# Editing a minibinder against a Mut7-C RNase domain protein

On the Mut7-C RNase domain-containing protein from Halobacteria, the surface this binder covers is a patchwork of helices, strands and loops. It mixes hydrophobic and aromatic side chains with small polar residues, exposed backbone and scattered charges.

Target sequence: MGRRFFLDVMLGSLSTYLRMCGYDAAYALDRGVEADDAILELAGTEDRTLVTRDVQLAERADDAFLIESLDVRDQLRELRNDGVNLSLSEPARCSSCNGKLVRDDGPAPDHAPDGKPVWRCRDCGKRFWKGSHWESVERTLSEL

Starting binder sequence: MTAEEFNKELDELEALYNKYVERGVTDDDIKELVVKNNKIFNQMMNSKYEEDNPLTDEEFDALEDRRKEILDKIRSL

Predicted starting complex, target first:
């Protein structure tokens, strides 16, 4: 619940899901970093739980979660089993860039359903709404 | 991106996999393949939630099945 994550280069899919669940989830390649020392420094200075599949990197970090699976649904189960809440409630974080989402009361996007709320990322400008894929992700998370 | 464009991305990823297997796979090659696979997933998910979503549910599911199959091959390396 206020837990902030830093995901290594192999966990880009997991970062997308965590952002949809409302978590502040930084991703190494968005930051342009791949080297272990840079990842550890950023995760530490930003007070983030490092999420990684690399055993040695996890052992070096002050706060780390080791992921064993390559499949994102199994990765989500590993986090849920550690007590991480994985539910969709309100769009809060941009799944693409980790920016904060705000309600967009402007003209509806061309392809958005009429009358549904729309959110916009403050950082990248992308717009989101609760459509069939939101519902699909919600179901996926409930069935973990 | 359209389903055709995503399938082309997956074709390219699969071609890269085959190239690395043929010449002898390294740990860095495996990392690159996993990262590229994850980028395709992120693009697919973001495309479905963005205002110009071109994918039907059936197209998304088929692409995801194909992506997972490629990931299973990478895992076997």
């Amino acid at each position: 619940m206020g837990r902030r994550f830093f995901l290594d280069v192999m966990l880009g899919s997991l970062s997308t899901y965590l952002r949809m669940c409302g978590y502040d989830a930084a991703y190494a390649l968005d930051r342009g970093v791949e080297a272990d020392d840079a990842i550890l420094e950023l995760a530490g200075t930003e007070d983030r739980t490092l999420v990684t599949r690399d055993v040695q990197l996890a052992e070096r970090a002050d706060d780390a979660f080791l992921i064993e699976s390559l499949d994102v649904r199994d990765q989500l189960r590993e986090l849920r089993n550690d007590g991480v809440n994985l539910s969709l409630s309100e769009p809060a974080r941009c799944s693409s860039c980790n920016g904060k989402l705000v309600r967009d009361d402007g003209p509806a996007p061309d392809h958005a359903p009429d009358g549904k709320p729309v959110w916009r990322c403050r950082d990248c400008g992308k717009r989101f709404w609760k459509g069939s894929h939101w519902e699909s992700v919600e179901r996926t998370l409930s069935e973990l | 991106m359209t389903a055709e464009e995503f399938n082309k991305e997956l074709d390219e990823l699969e071609a890269l996999y085959n190239k690395y297997v043929e010449r002898g796979v390294t740990d860095d090659d495996i990392k690159e393949l996993v990262v590229k696979n994850n980028k395709i997933f992120n693009q697919m998910m973001n495309s479905k939630y963005e205002e110009d979503n071109p994918l039907t549910d059936e197209e998304f599911d088929a692409l995801e099945d194909r992506r997972k199959e490629i990931l299973d091959k990478i895992r076997s390396l």

The 77-residue minibinder meets this surface mainly with its second helix, helped by the following loop and the third helix. All structures and effects described here come from computation, with nothing measured in the lab. Each candidate is made from the best design so far, the incumbent, and compared with it. Edits always refer to binder residues.

## V34→L

V34→L is predicted to weaken binding. The valine, on the second helix, rests against target M10, while the leucine candidate cannot be placed reliably on the target. The larger side chain may fit poorly here. The starting design remains the incumbent.

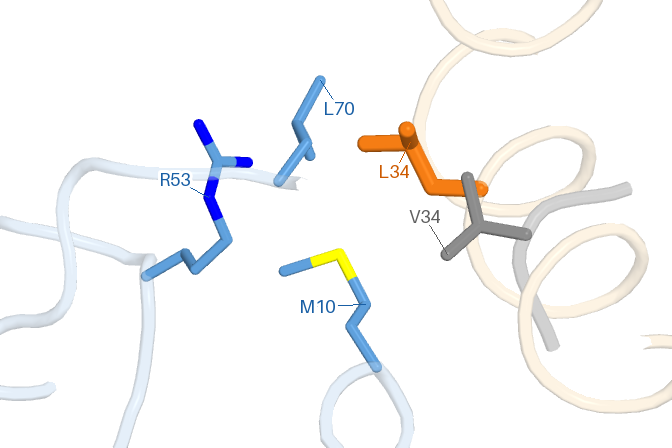
V34→L, with the old side chain in gray, the new one in orange, and target M10, R53 and L70 in blue. Dashes in these pictures mark polar contacts in a single prediction; the text follows the consensus of the predictions, so the two can differ.

## N42→R

N42→R is predicted to strengthen binding. From the second helix, asparagine hydrogen-bonds to target T16 and the backbone of G12. Arginine instead lies against target G12 and Y27, forms a salt bridge with D30 and hydrogen-bonds to the backbone of S96. Its longer reach seems to outweigh the cost of bringing a positive charge near target R19. The edit is carried forward.

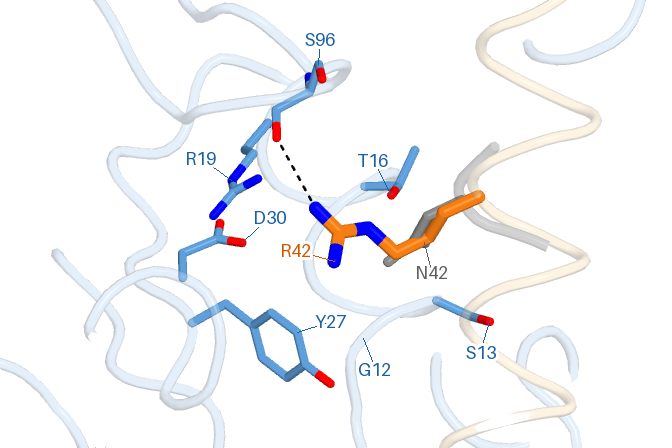
N42→R among target G12, T16, R19, Y27, D30 and S96.

## M45→Q

The second-helix edit M45→Q is predicted to weaken binding greatly. In the incumbent, methionine presses against target H133; with glutamine, no dependable model of the complex emerges. The two side chains are similar in length, which suggests that the polar amide is a poor substitute for a hydrophobic surface. M45 stays.

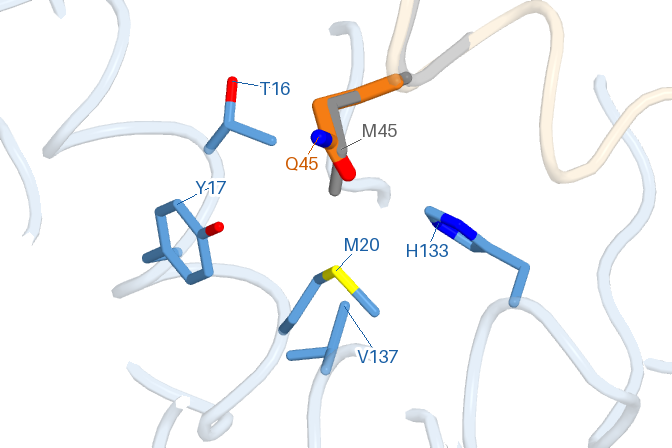
M45→Q laid onto the earlier design's pose, near target T16, Y17, M20 and H133.

## N38→M

With N38→M, binding is predicted to weaken sharply. This second-helix asparagine hydrogen-bonds to target S13 and the backbone of M10. Methionine has no amide to make those bonds, a plausible cause, although the candidate's placement is too uncertain to confirm it. The edit is dropped.

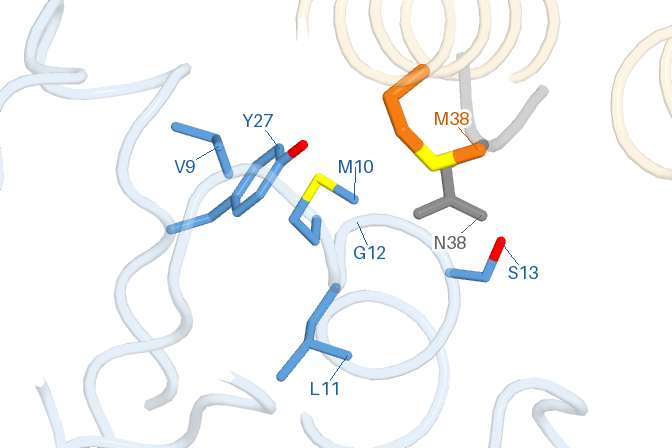
N38→M beside target M10, G12 and S13.

## V35→H, K48→L, E50→H and R75→E

Together, V35→H, K48→L, E50→H and R75→E are predicted to weaken binding. On the second helix, H35 exchanges valine's packing against target V9 for a hydrogen bond to its backbone and contact with M10, while L48 touches target H133 as lysine does. In the loop, E50 only grazes target H111, whereas H50 leans on target K126.

On the third helix, R75 rests on target L70, but E75 contacts target D71 and hydrogen-bonds to its backbone. That brings negative charges together, which may be costly, though no single edit can be blamed. None is kept.

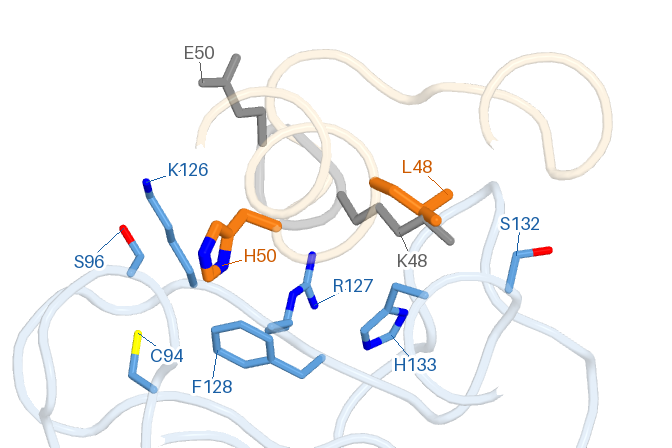
E50→H and K48→L near target K126 and H133, with the old binder laid onto the new pose.

## V34→M

V34→M is predicted to weaken binding. In the incumbent, valine touches target M10 and L70, and methionine keeps both partners, so the local contacts do not explain the result. Elsewhere, binder K68 comes close to the like-charged target R73, perhaps because the longer side chain shifts the binder. Valine is retained.

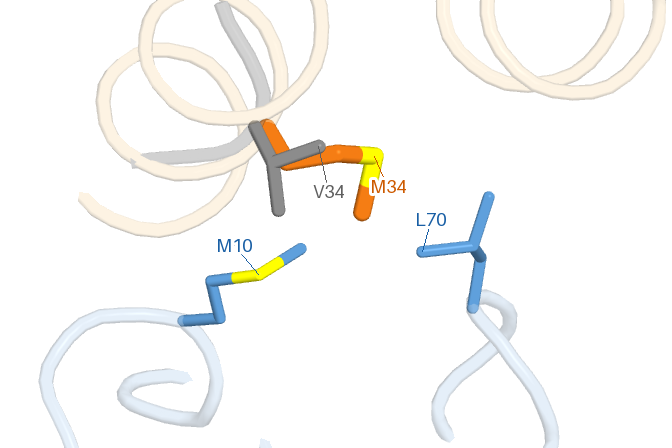
V34→M next to target M10 and L70.

## K31→M

Binding is predicted to weaken with K31→M. The lysine, on the second helix, lies against target V9 and M10, a reminder that a charged residue can also pack using its hydrocarbon stem. Methionine touches only M10, and losing V9 may account for the difference. The incumbent stands.

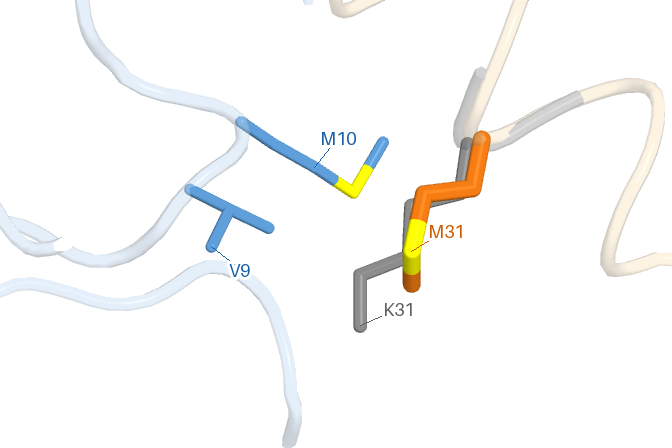
K31→M beside target V9 and M10.

## N38→T

The edit N38→T is predicted to weaken binding. Threonine sits against target G12 but loses asparagine's hydrogen bonds to target S13 and the M10 backbone. Binder K68 also approaches target R73 again. Taken with the methionine result, this suggests that the site needs a polar group with the right reach and geometry. N38 remains.

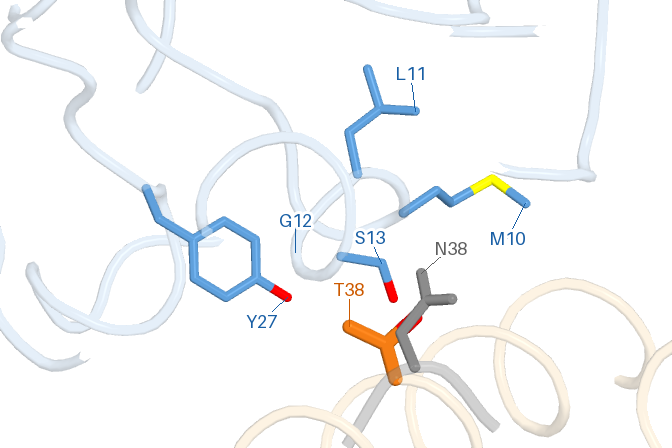
N38→T near target M10, G12 and S13.

## V34→L, F41→Q, N46→Q and E51→Q

Combining V34→L, F41→Q, N46→Q and E51→Q is predicted to weaken binding greatly. In the incumbent, V34 touches target M10 and L70, F41 covers target S13 and Y17, N46 meets target S96, and E51 has a backbone hydrogen bond with target H111. The candidate yields no trustworthy arrangement to compare. V34→L is unfavorable alone, and losing the aromatic ring at 41 may add to the cost, but the effects cannot be separated. The whole set is discarded.

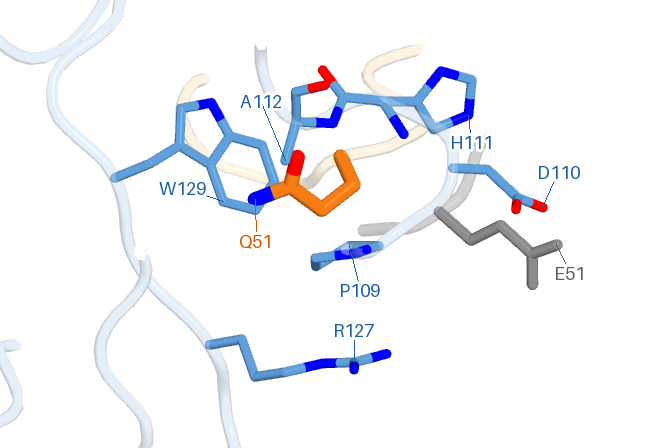
E51→Q laid onto the earlier design's pose, near target P109, H111, R127 and W129.

## N46→A, D52→P, K68→H and R75→A

Combining N46→A, D52→P, K68→H and R75→A is predicted to strengthen binding greatly. On the second helix, A46 gives up asparagine's contact with target S96, and in the loop, P52 loses aspartate's faint touch on target H111. Neither finds a consistent partner. On the third helix, H68 turns lysine's glancing contact with target D71 into a hydrogen bond, while A75 only brushes target L70, where arginine packs.

Elsewhere, binder N38 moves its hydrogen bond from the backbone of target M10 to that of G12, and binder Y49 gains contact with target W129. The bond to D71, a loop stiffened by proline, or easier seating with smaller side chains could each contribute. All four edits pass into the new incumbent.

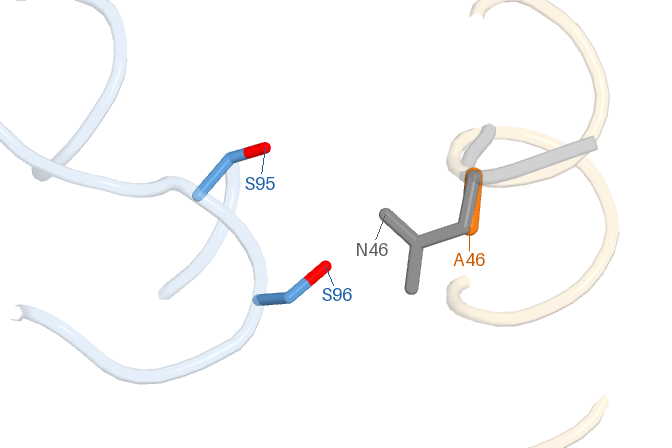
N46→A beside target S95 and S96.

## L71→H

L71→H is predicted to leave binding about the same. On the third helix, leucine rests on target L70, whereas histidine meets target D71 and hydrogen-bonds to the backbone of V72. Contacts also shift along the second helix: binder I30 gains target L70, for example, as binder V34 loses it. Gains and losses appear to cancel, and the incumbent keeps leucine.

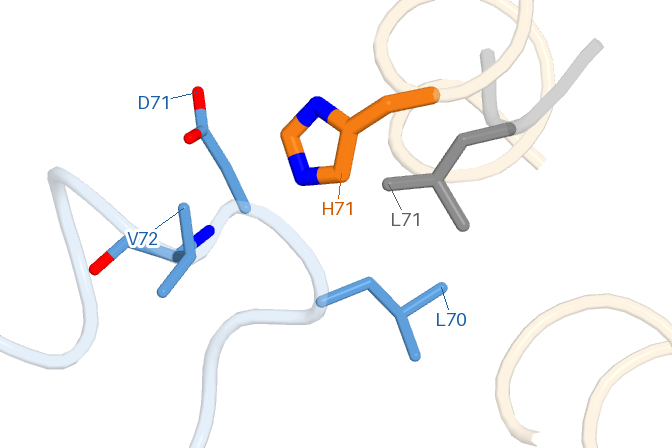
L71→H alongside target L70, D71 and V72.

## K31→L

K31→L is predicted to weaken binding substantially. Like methionine, leucine holds on to target M10 and loses V9. New contacts elsewhere, binder F41 with target T16 and binder H68 with target D71, do not compensate. Both replacements point to the value of lysine's reach or charge, though the contacts leave the size of this drop unexplained. K31 stays.

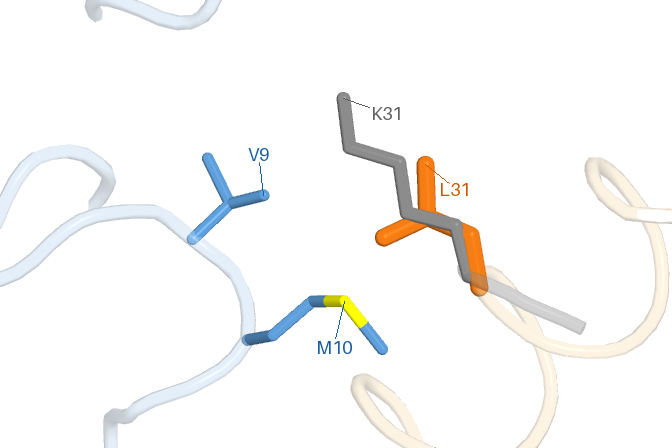
K31→L next to target V9 and M10.

## V35→E, R42→H, E51→N and L71→Y

With V35→E, R42→H, E51→N and L71→Y, binding is predicted to weaken sharply. In the incumbent, V35 touches target V9, R42 reaches target G12, Y27 and D30, E51 lies against target H111, and L71 meets target L70. How the candidate sits is unresolved. A charge beside a hydrophobic partner at 35 and a shorter reach at 42 are both possible causes. The incumbent is unchanged.

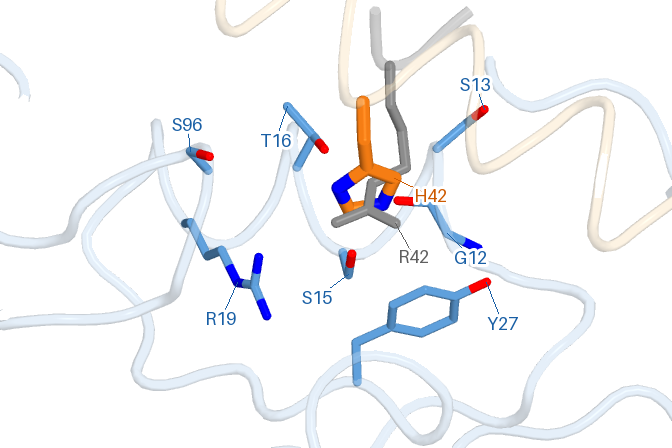
R42→H among target G12, T16, R19 and Y27.

## K48→L

On its own, K48→L is predicted to weaken binding. Both side chains contact target H133 from the end of the second helix, but with leucine, the neighboring binder Y49 loses its own contact with that histidine. The branched side chain may disturb how this end of the helix settles. Lysine is retained.

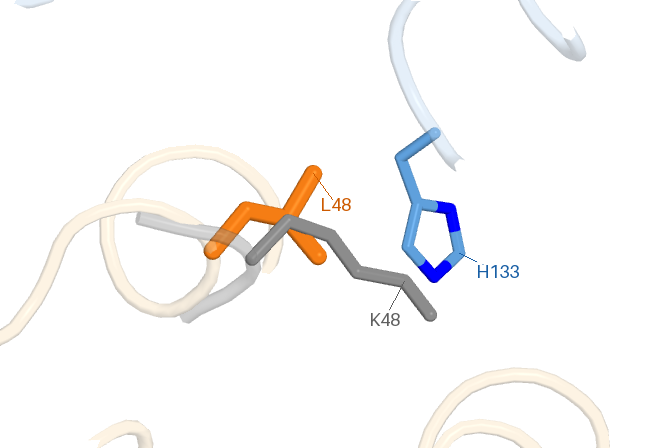
K48→L beside target H133.

## R42→H

R42→H alone is predicted to weaken binding greatly. Arginine lies along target G12 and Y27 and pairs with D30, while the histidine candidate has no reliable docked position. A short, rigid ring probably cannot follow the same path. The edit is dropped, and its cost could explain much of the earlier result for the combination containing it.

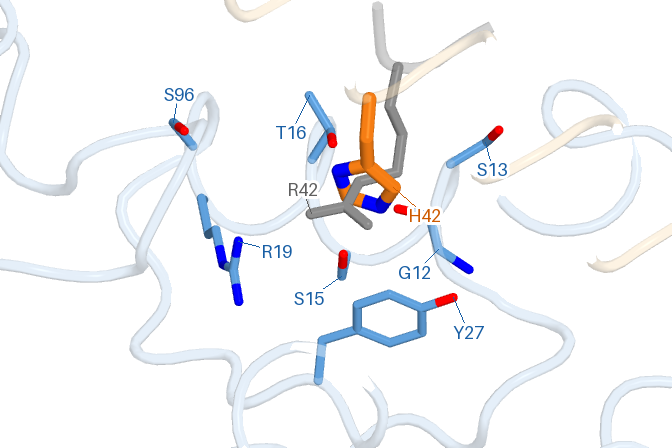
R42→H near target G12, R19, Y27 and S96.

## V35→E, F41→I, M45→R and L71→S

As a group, V35→E, F41→I, M45→R and L71→S are predicted to weaken binding severely. Each replaces a hydrophobic contact residue: V35 against target V9, F41 against target S13 and Y17, M45 against target T16, Y17 and H133, and L71 against target L70. No credible complex emerges, so it is only an inference that added charges and lost packing are responsible. None of the edits is kept.

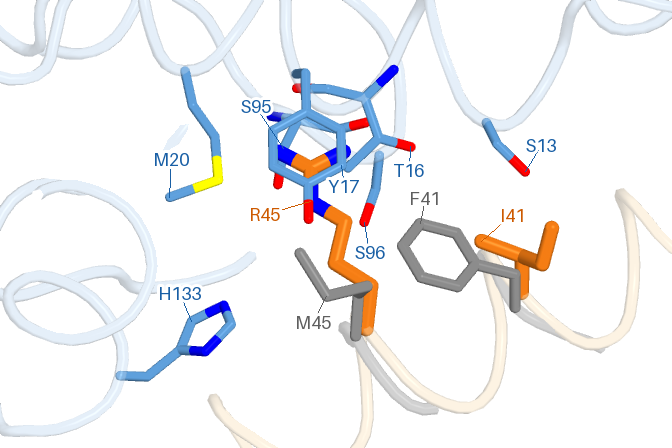
M45→R and F41→I laid onto the earlier design's pose, near target S13, T16, Y17 and H133.

## E51→Q

The loop edit E51→Q is predicted to weaken binding greatly. Glutamate rests against target H111, while glutamine moves to target P109 and W129. Farther away, binder K31 loses target V9 and binder M45 loses target H133. Since the edit removes a charge with little change in size, lost attraction to target R127 is a possible cause. E51 forms a salt bridge with it in the starting design, though not in the incumbent. Glutamate stays.

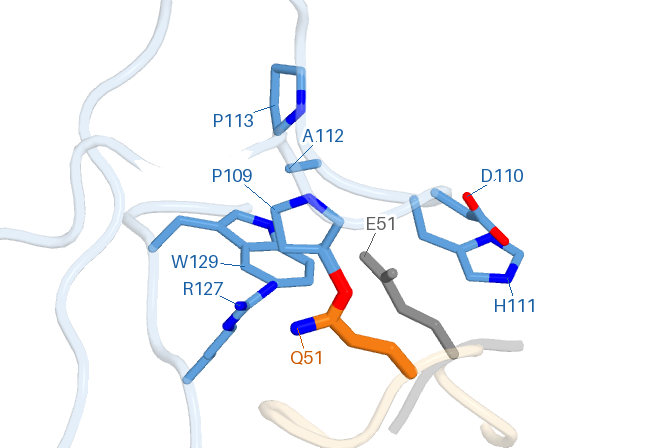
E51→Q among target P109, H111, R127 and W129.

## R42→M

R42→M is predicted to strengthen binding. Methionine preserves the packing against target G12 and Y27, while shedding both the salt bridge to target D30 and the repulsion from target R19. With asparagine and histidine both ranking below arginine, the useful feature appears to be a long, flexible side chain, with no charge required. The edit joins the incumbent.

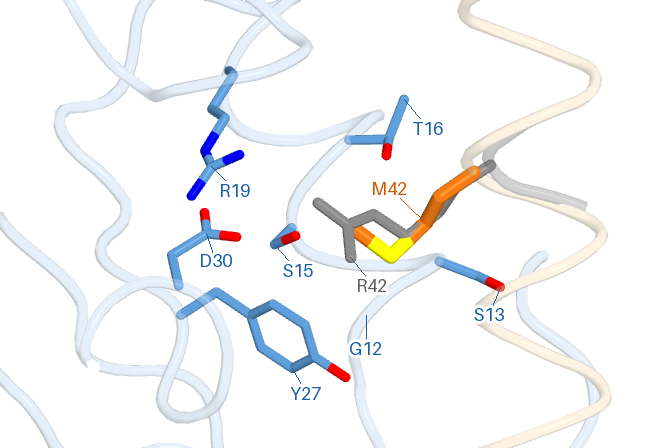
R42→M beside target G12, R19, Y27 and D30.

## The resulting design: N42→M, N46→A, D52→P, K68→H and R75→A

The best design in the series carries these five edits and is predicted to bind much more strongly than the start.

Final binder sequence: MTAEEFNKELDELEALYNKYVERGVTDDDIKELVVKNNKIFMQMMASKYEEPNPLTDEEFDALEDRRHEILDKIASL

Its interface is modelled with confidence. Binder E51 touches target P109 and forms the salt bridge with R127, while binder A46 and N53 make backbone hydrogen bonds with target K126 and H111, respectively.

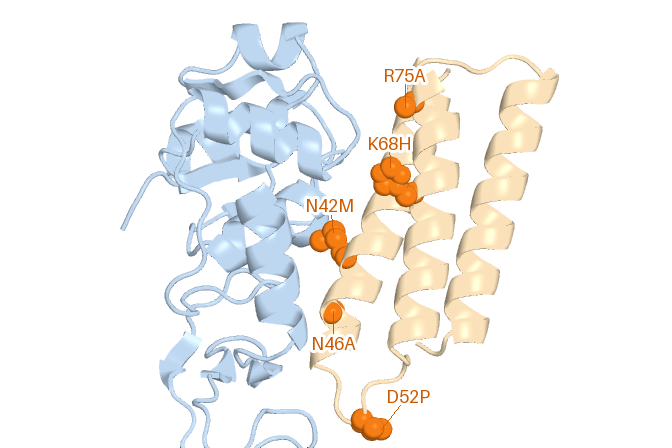
The final complex, with the target in pale blue, the binder in pale orange and side chains that differ from the start as orange spheres.

## What this target wants from a binder

The predictions favor an interface carried by the binder's second helix. Around target V9 and M10, they prefer lysine at 31 and a compact valine at 34, with V35 packing alongside. Position 38 suits asparagine, which hydrogen-bonds to target S13 and the nearby backbone. Position 42 suits a long, flexible side chain against target G12 and Y27, with methionine the best of those tried.

Farther along, binder F41, M45, K48 and Y49 cover the surface around target Y17, F128 and H133. Single edits support methionine at 45 and lysine at 48, while the case for the aromatics rests mostly on their contacts. In the loop, the predictions favor glutamate at 51, near target R127. They also favor alanines at 46 and 75, proline at 52 and histidine at 68, though only as a set.

The changes to avoid, by these predictions, are hydrophobic replacements at 31 or 48, extra bulk at 34, loss of the amide at 38, histidine at 42, a polar amide at 45 and removal of the charge at 51.